Scientist: The binder covers a largely loop-built surface of a cupin type-2 domain-containing protein from Alphaproteobacteria, including several strand residues and the C-terminal tail.

The target sequence: MPKLDLAAIPQTNATGYPAPFDAPVQGRWYRRLAPAAGMTQLKASHVVLKPGAWSSQRHWHRDIDELLVMVSGEAVLVDDAGEQVIHPGDIIAWPAGVENGHHLQNRSDEDCVFVVAAAGDYESDGGEYPDIDMVFDPDGYARKDGTRYETDRIP

The starting binder, 66 residues long: DDEGLSEAQKEAVREMAEAVLGTFPEVSEIEALRHLRALARAGATPEAFRKKTMRFVHSQQQQLDH

Predicted starting complex, target first:
């Protein structure tokens, strides 16, 4: 059925961020839409940010385009140009390779909801987190001097 | 779809899927099984199987963490 039943799609607040960078995203609850729909060419998520939660650490992608649609509530977009409030119906696009670190923060006392879609070369992608000592590549998270953050291992 | 996998490959996929999904709650089960079956069909060595699976886990984290 092409209309997705959100209630049937698993929701999680999990993150791969090493401590302490995981703390601000604990209130970020998302559902992966693409696998639920059998889509393999596009990634997409339905995201609820609880009051105080961040969408991510502020970052940019080398090889991934991102498109975000605010559905309900409001959030603050933080990037190199400063801060701006994003309202329902607003659309944000971040082209791959533009080194403008970005994220959303829910500074309100209500949930906000958005849908984000992304596409590009995940096999080669990397990027940077301007506010913290972290970069990412296909092998995970590293410090800017190249040393790796420890990660959970498959048993 | 398990088509073309030996019994040993099916077992390796099952064991790795259980380990991945138990360790990384952010990983999609549907996508994990697709990934692991593709690696098994390609004849990955045990070391390559684990390494490429960790790269897949990182790509799952990328969707929201990046």
């Amino acid at each position: 059925m092409p209309k997705l039943d959100l209630a049937a799609i698993p929701q999680t607040n999990a993150t791969g961020y090493p401590a302490p960078f995981d703390a601000p995203v604990q209130g970020r609850w998302y559902r992966r839409l693409a696998p639920a729909a059998g889509m393999t060419q596009l990634k997409a998520s339905h995201v609820v940010l609880k009051p105080g939660a961040w969408s991510s650490q502020r970052h940019w992608h080398r090889d991934i385009d991102e498109l975000l649609v605010m559905v309900s509530g409001e959030a603050v977009l933080v990037d190199d140009a400063g801060e701006q409030v994003i309202h329902p119906g607003d659309i944000i696009a971040w082209p791959a390779g533009v080194e403008n670190g970005h994220h959303l923060q829910n500074r309100s006392d209500e949930d906000c909801v958005f849908v984000v879609a992304a596409a590009g070369d995940y096999e080669s992608d990397g990027g940077e987190y301007p506010d913290i000592d972290m970069v990412f590549d296909p092998d995970g998270y590293a410090r800017k001097d190249g040393t790796r953050y420890e990660t959970d291992r498959i048993p | 779809d398990d088509e073309g996998l030996s019994e040993a490959q099916k077992e390796a996929v099952r064991e790795m899927a259980e380990a991945v999904l138990g360790t990384f709650p952010e990983v999609s089960e549907i996508e994990a099984l697709r990934h692991l079956r593709a690696l098994a069909r390609a004849g990955a060595t045990p070391e390559a199987f684990r390494k490429k699976t960790m790269r897949f886990v990182h790509s799952q984290q990328q969707q929201l963490d990046h």

Colleague: Every structure and every effect on binding here comes from a computational model, not a measurement.

Scientist: Binder Glu31, in helix 2, touches target Pro35 and forms a salt bridge with target Lys43. Is binding gained or reduced with glutamate 31 to aspartate?

Colleague: Reduced, in the prediction. Asp31 keeps Pro35 but loses the bridge, probably because it is shorter.

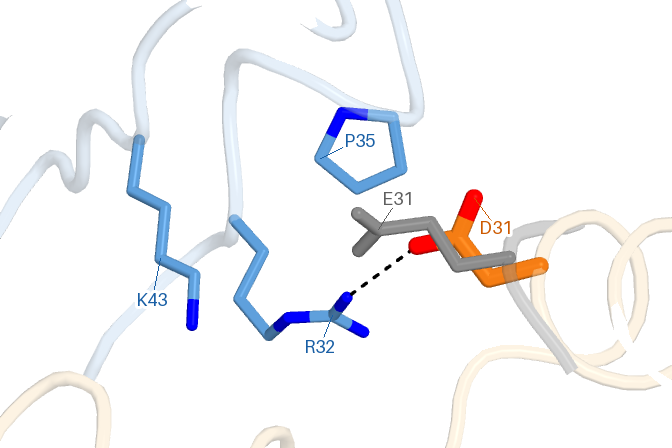
Glutamate 31 to aspartate near Pro35 and Lys43, with the old side chain gray, the new orange and target residues blue. Here and below, any dashes link polar atoms that lie close in one sampled model; the description keeps to bonds found in a majority of the models.

Scientist: Binder Arg55, in helix 3, pairs with target Asp139. Any binding penalty from glutamate 31 to tyrosine with arginine 55 to asparagine?

Colleague: Yes, a large predicted penalty, and the binder cannot be placed reliably. Removing both salt bridges may explain it.

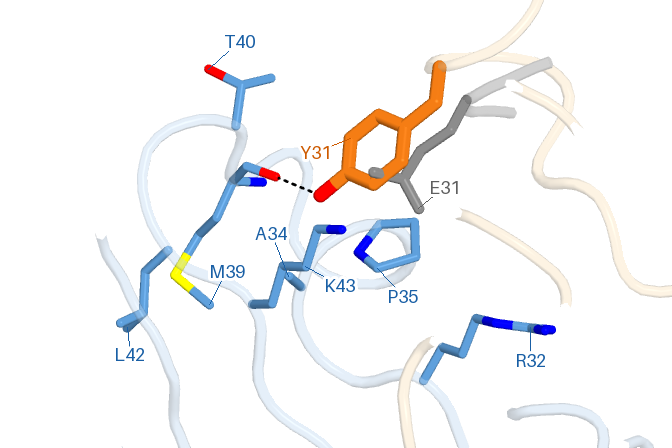
Glutamate 31 to tyrosine near target Pro35, Thr40 and Lys43.

Scientist: Binder loop residue Glu26 touches target Ala14, and its backbone hydrogen-bonds to target Arg32. Is glutamate 26 to arginine tolerated?

Colleague: No, modelled affinity drops. Arg26 keeps Ala14 and bonds to target Asn13, but the Arg32 bond and Lys43 bridge disappear. Positive charge may sit badly near Arg32.

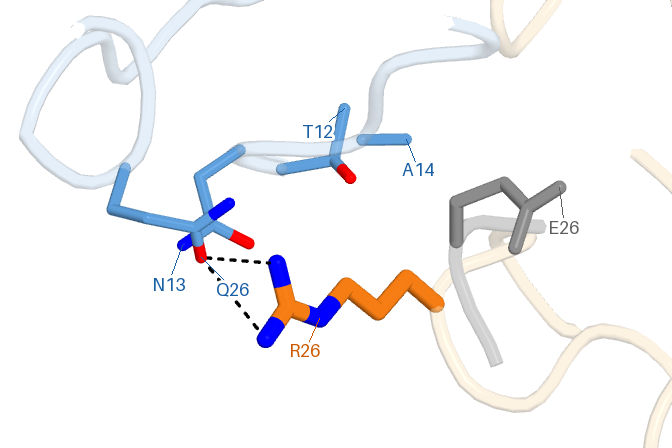
Glutamate 26 to arginine near target Asn13 and Ala14, the old binder overlaid on the new pose.

Scientist: Binder Thr53, in helix 3, rests against target Ile154. Does threonine 53 to tyrosine, with arginine 55 to methionine, bring stronger binding?

Colleague: No, computed binding is far weaker, with no dependable pose. Crowding and lost charge could both contribute.

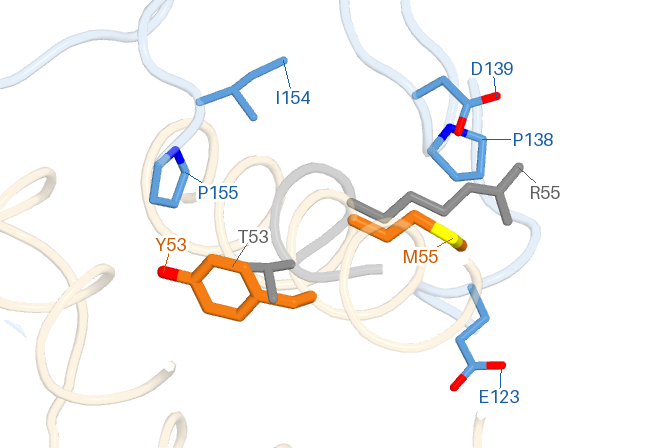
Threonine 53 to tyrosine and arginine 55 to methionine near target Asp139 and Ile154.

Scientist: Would arginine 55 to methionine alone, replacing Asp139's partner, strengthen the grip?

Colleague: No, the predicted grip weakens. Met55 finds no lasting target contact, suggesting that the charge matters.

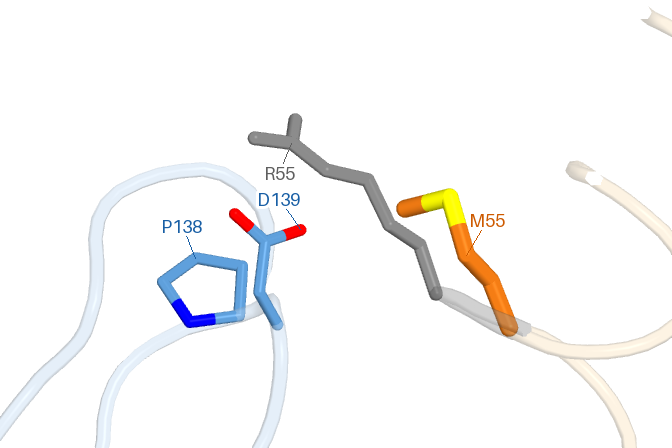
Arginine 55 to methionine near target Pro138 and Asp139.

Scientist: Binder loop residue Phe24 lies against target Asp152. How does phenylalanine 24 to aspartate look?

Colleague: Poor; predicted binding deteriorates and the pose becomes uncertain. Plausibly, ring packing gives way to repulsion between acids.

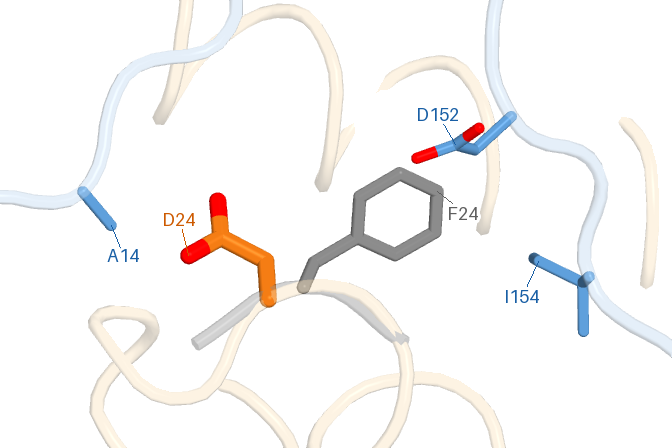
Phenylalanine 24 to aspartate near target Asp152 and Ile154, the variant overlaid on the earlier pose.

Scientist: Back at the Ile154 contact, is binding gained or reduced with threonine 53 to leucine?

Colleague: Reduced, by the model, which settles on no trustworthy placement. Leucine suits isoleucine chemically but, like tyrosine, may be too bulky here.

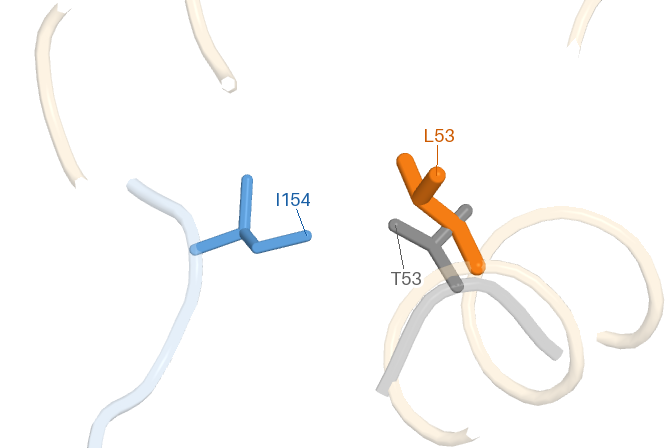
Threonine 53 to leucine beside target Ile154.

Scientist: Binder Gln62, in helix 3, only grazes target Phe136. Any penalty from glutamine 62 to glutamate?

Colleague: Yes, a predicted penalty. Glu62 meets target Tyr141, but the Lys43 bridge goes, as does binder His58's hydrogen bond to Asp139. The interface seems to shift.

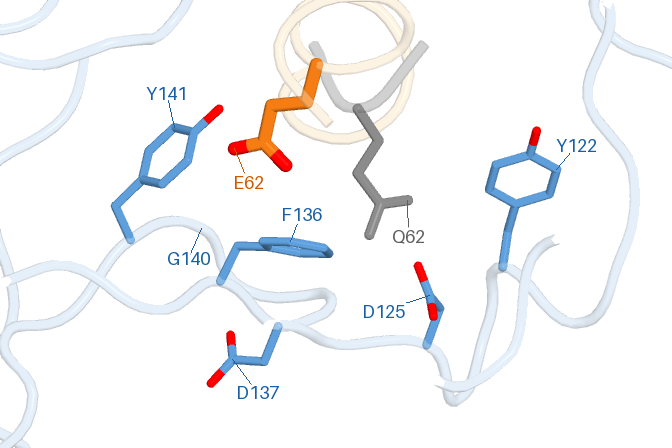
Glutamine 62 to glutamate near target Phe136 and Tyr141.

Scientist: At that same light contact, is glutamine 62 to phenylalanine tolerated?

Colleague: No, computed affinity is lost. The ring reaches target Ala14, Thr15 and Gly16, while helix 2 loses contacts with Pro35 and Lys43. Both replacements apparently disturb distant contacts.

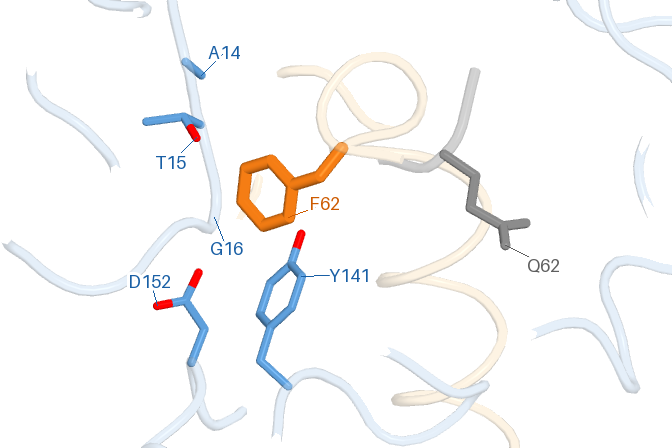
Glutamine 62 to phenylalanine near target Ala14, Thr15 and Gly16, the old binder overlaid on the new pose.

Scientist: His58, in helix 3, touches target Asp139 and Gly140 and bonds to Asp139's backbone. Does histidine 58 to phenylalanine bring stronger binding?

Colleague: No, predicted binding roughly matches the running best, so histidine stays. Phe58 nestles against target Phe136, Pro138, Gly140 and Tyr141, perhaps offsetting the lost bond.

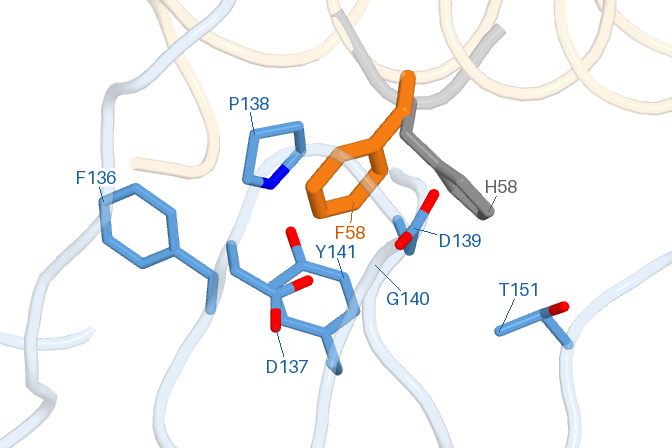
Histidine 58 to phenylalanine near target Phe136, Pro138, Gly140 and Tyr141.

Scientist: Would glutamate 31 to glutamine, at the Pro35 and Lys43 contacts, strengthen the grip?

Colleague: No, the modelled grip loosens. Gln31 hardly reaches Pro35 and, being neutral, cannot form the salt bridge, a likely cause.

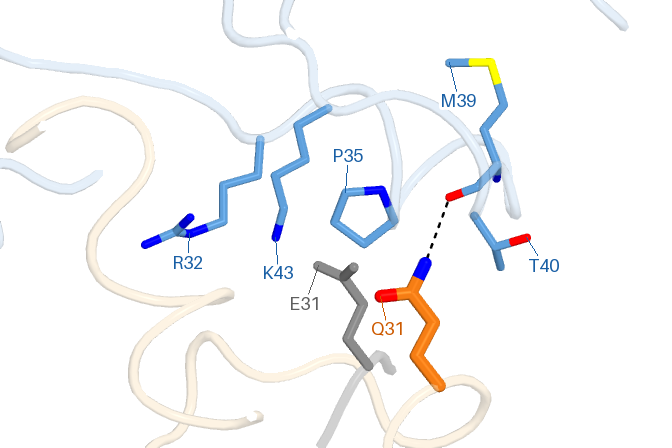
Glutamate 31 to glutamine near target Pro35 and Lys43.

Scientist: How does glutamate 26 to phenylalanine look, at the Ala14 and Arg32 contacts?

Colleague: Promising: predicted binding improves, making this the running best. Phe26 keeps the backbone bond and spreads over target Ala14, Thr15 and Gly16. These small residues probably leave room for a flat, uncharged ring.

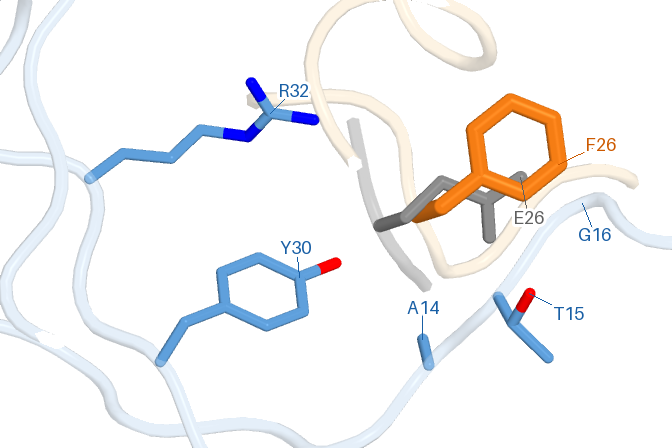
Glutamate 26 to phenylalanine near target Ala14, Thr15, Gly16 and Arg32.

Scientist: With Phe26 in place, Glu31 still meets Pro35 and Lys43. Is binding gained or reduced with glutamate 31 to glutamine now?

Colleague: Greatly reduced, the model predicts. Gln31 keeps Pro35, but the bridge goes, along with binder Gln63's hydrogen bond to Arg32. Again, the charge seems valuable.

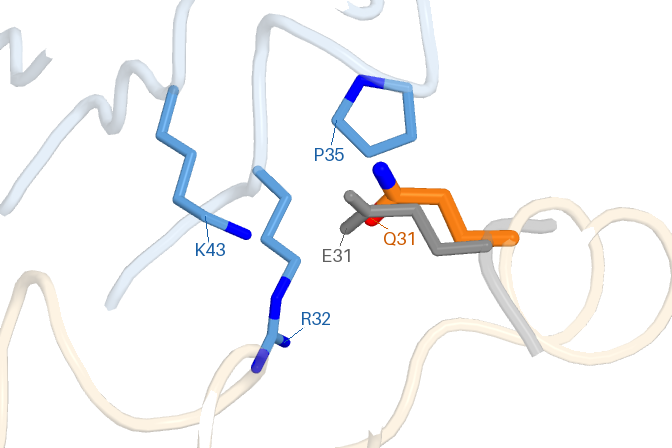
Glutamate 31 to glutamine near target Arg32, Pro35 and Lys43.

Scientist: Binder Gln60, in helix 3, now just brushes Arg32. Any penalty from glutamine 60 to lysine?

Colleague: Yes, a large computed penalty. Lys60 lands near target Lys43, where repulsion is likely, and binder Pro25 and Phe26 leave Ala14.

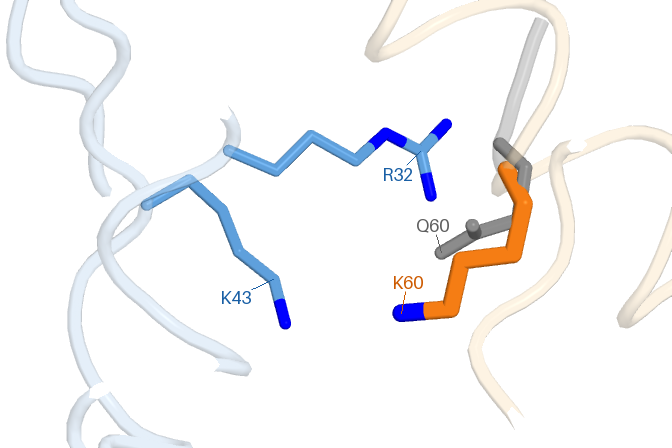
Glutamine 60 to lysine near target Arg32 and Lys43.

Scientist: Binder loop residue Ser28 skims Arg32 and Pro35. Is serine 28 to aspartate tolerated together with glutamate 31 to aspartate, at the Lys43 bridge?

Colleague: Yes, predicted affinity even improves, and both carry forward. Asp28 lies against Arg32 and Pro35; Asp31 keeps Pro35 without the bridge. Extra negative charge may suit this basic patch. Asp31 alone fared worse earlier, but no step isolates Asp28, so credit belongs to the pair.

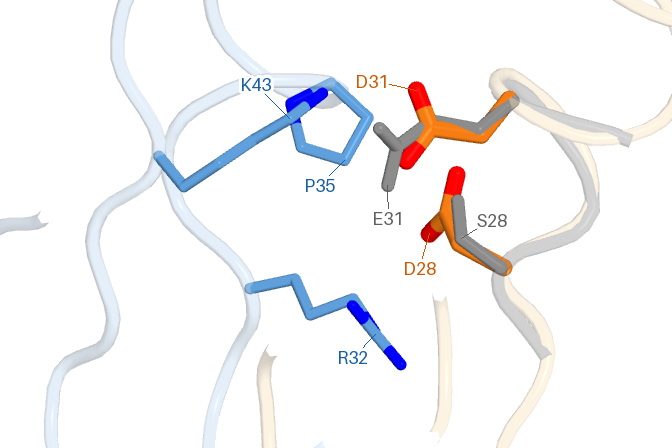
Serine 28 to aspartate and glutamate 31 to aspartate near target Arg32, Pro35 and Lys43.

Scientist: Binder Leu64, in helix 3, touches target Tyr30, and its backbone bonds to target Arg28. Does leucine 64 to alanine bring stronger binding than the running best?

Colleague: Yes, stronger binding is predicted, and alanine stays. Ala64 preserves both interactions, so leucine's bulk seems unnecessary. Elsewhere Phe24 gains target Arg153 while Asp28 leaves Arg32; the contacts don't clearly explain the gain.

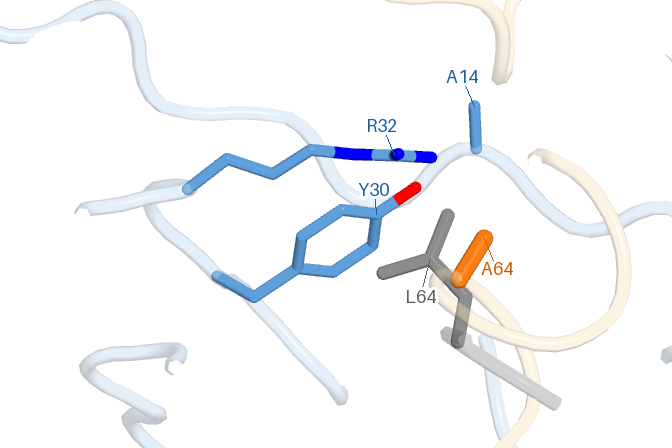
Leucine 64 to alanine near target Ala14, Tyr30 and Arg32.

Scientist: Which design is best overall?

Colleague: The one with Phe26, Asp28, Asp31 and Ala64, predicted to bind far better than the start, with a confidently modelled interface: DDEGLSEAQKEAVREMAEAVLGTFPFVDEIDALRHLRALARAGATPEAFRKKTMRFVHSQQQQADH

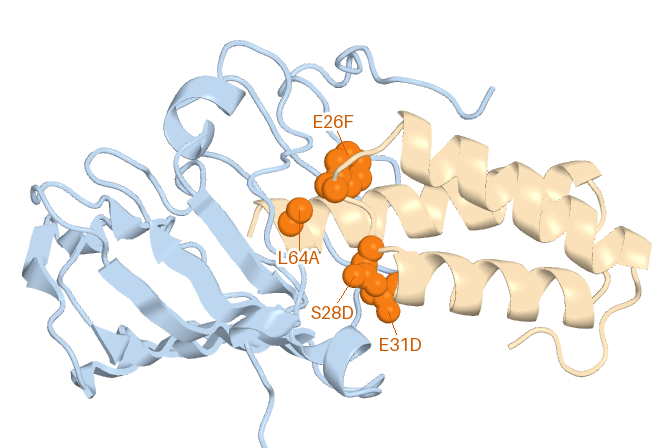
The final complex, target pale blue and binder pale orange, with changed side chains as orange spheres.

Scientist: What does this target want from a binder?

Colleague: The predictions favor an aromatic ring at binder position 26 over target Ala14 and Gly16, acids at 28 and 31 near the basic patch, and a small side chain at 64. They favor keeping Arg55 opposite Asp139, Gln62 beside Phe136, and Phe24 and compact Thr53 against the target's tail; position 58 accepts histidine or phenylalanine.

Binder Met16, Val20 and Met54 also surround target Ile154, Asp65 pairs with target Arg28, and His66 lies among target aromatic rings, though no mutation tests these. The predictions argue against positive charge at 26 or 60, an acid at 24, bulk at 53, and neutralizing 31 or 55.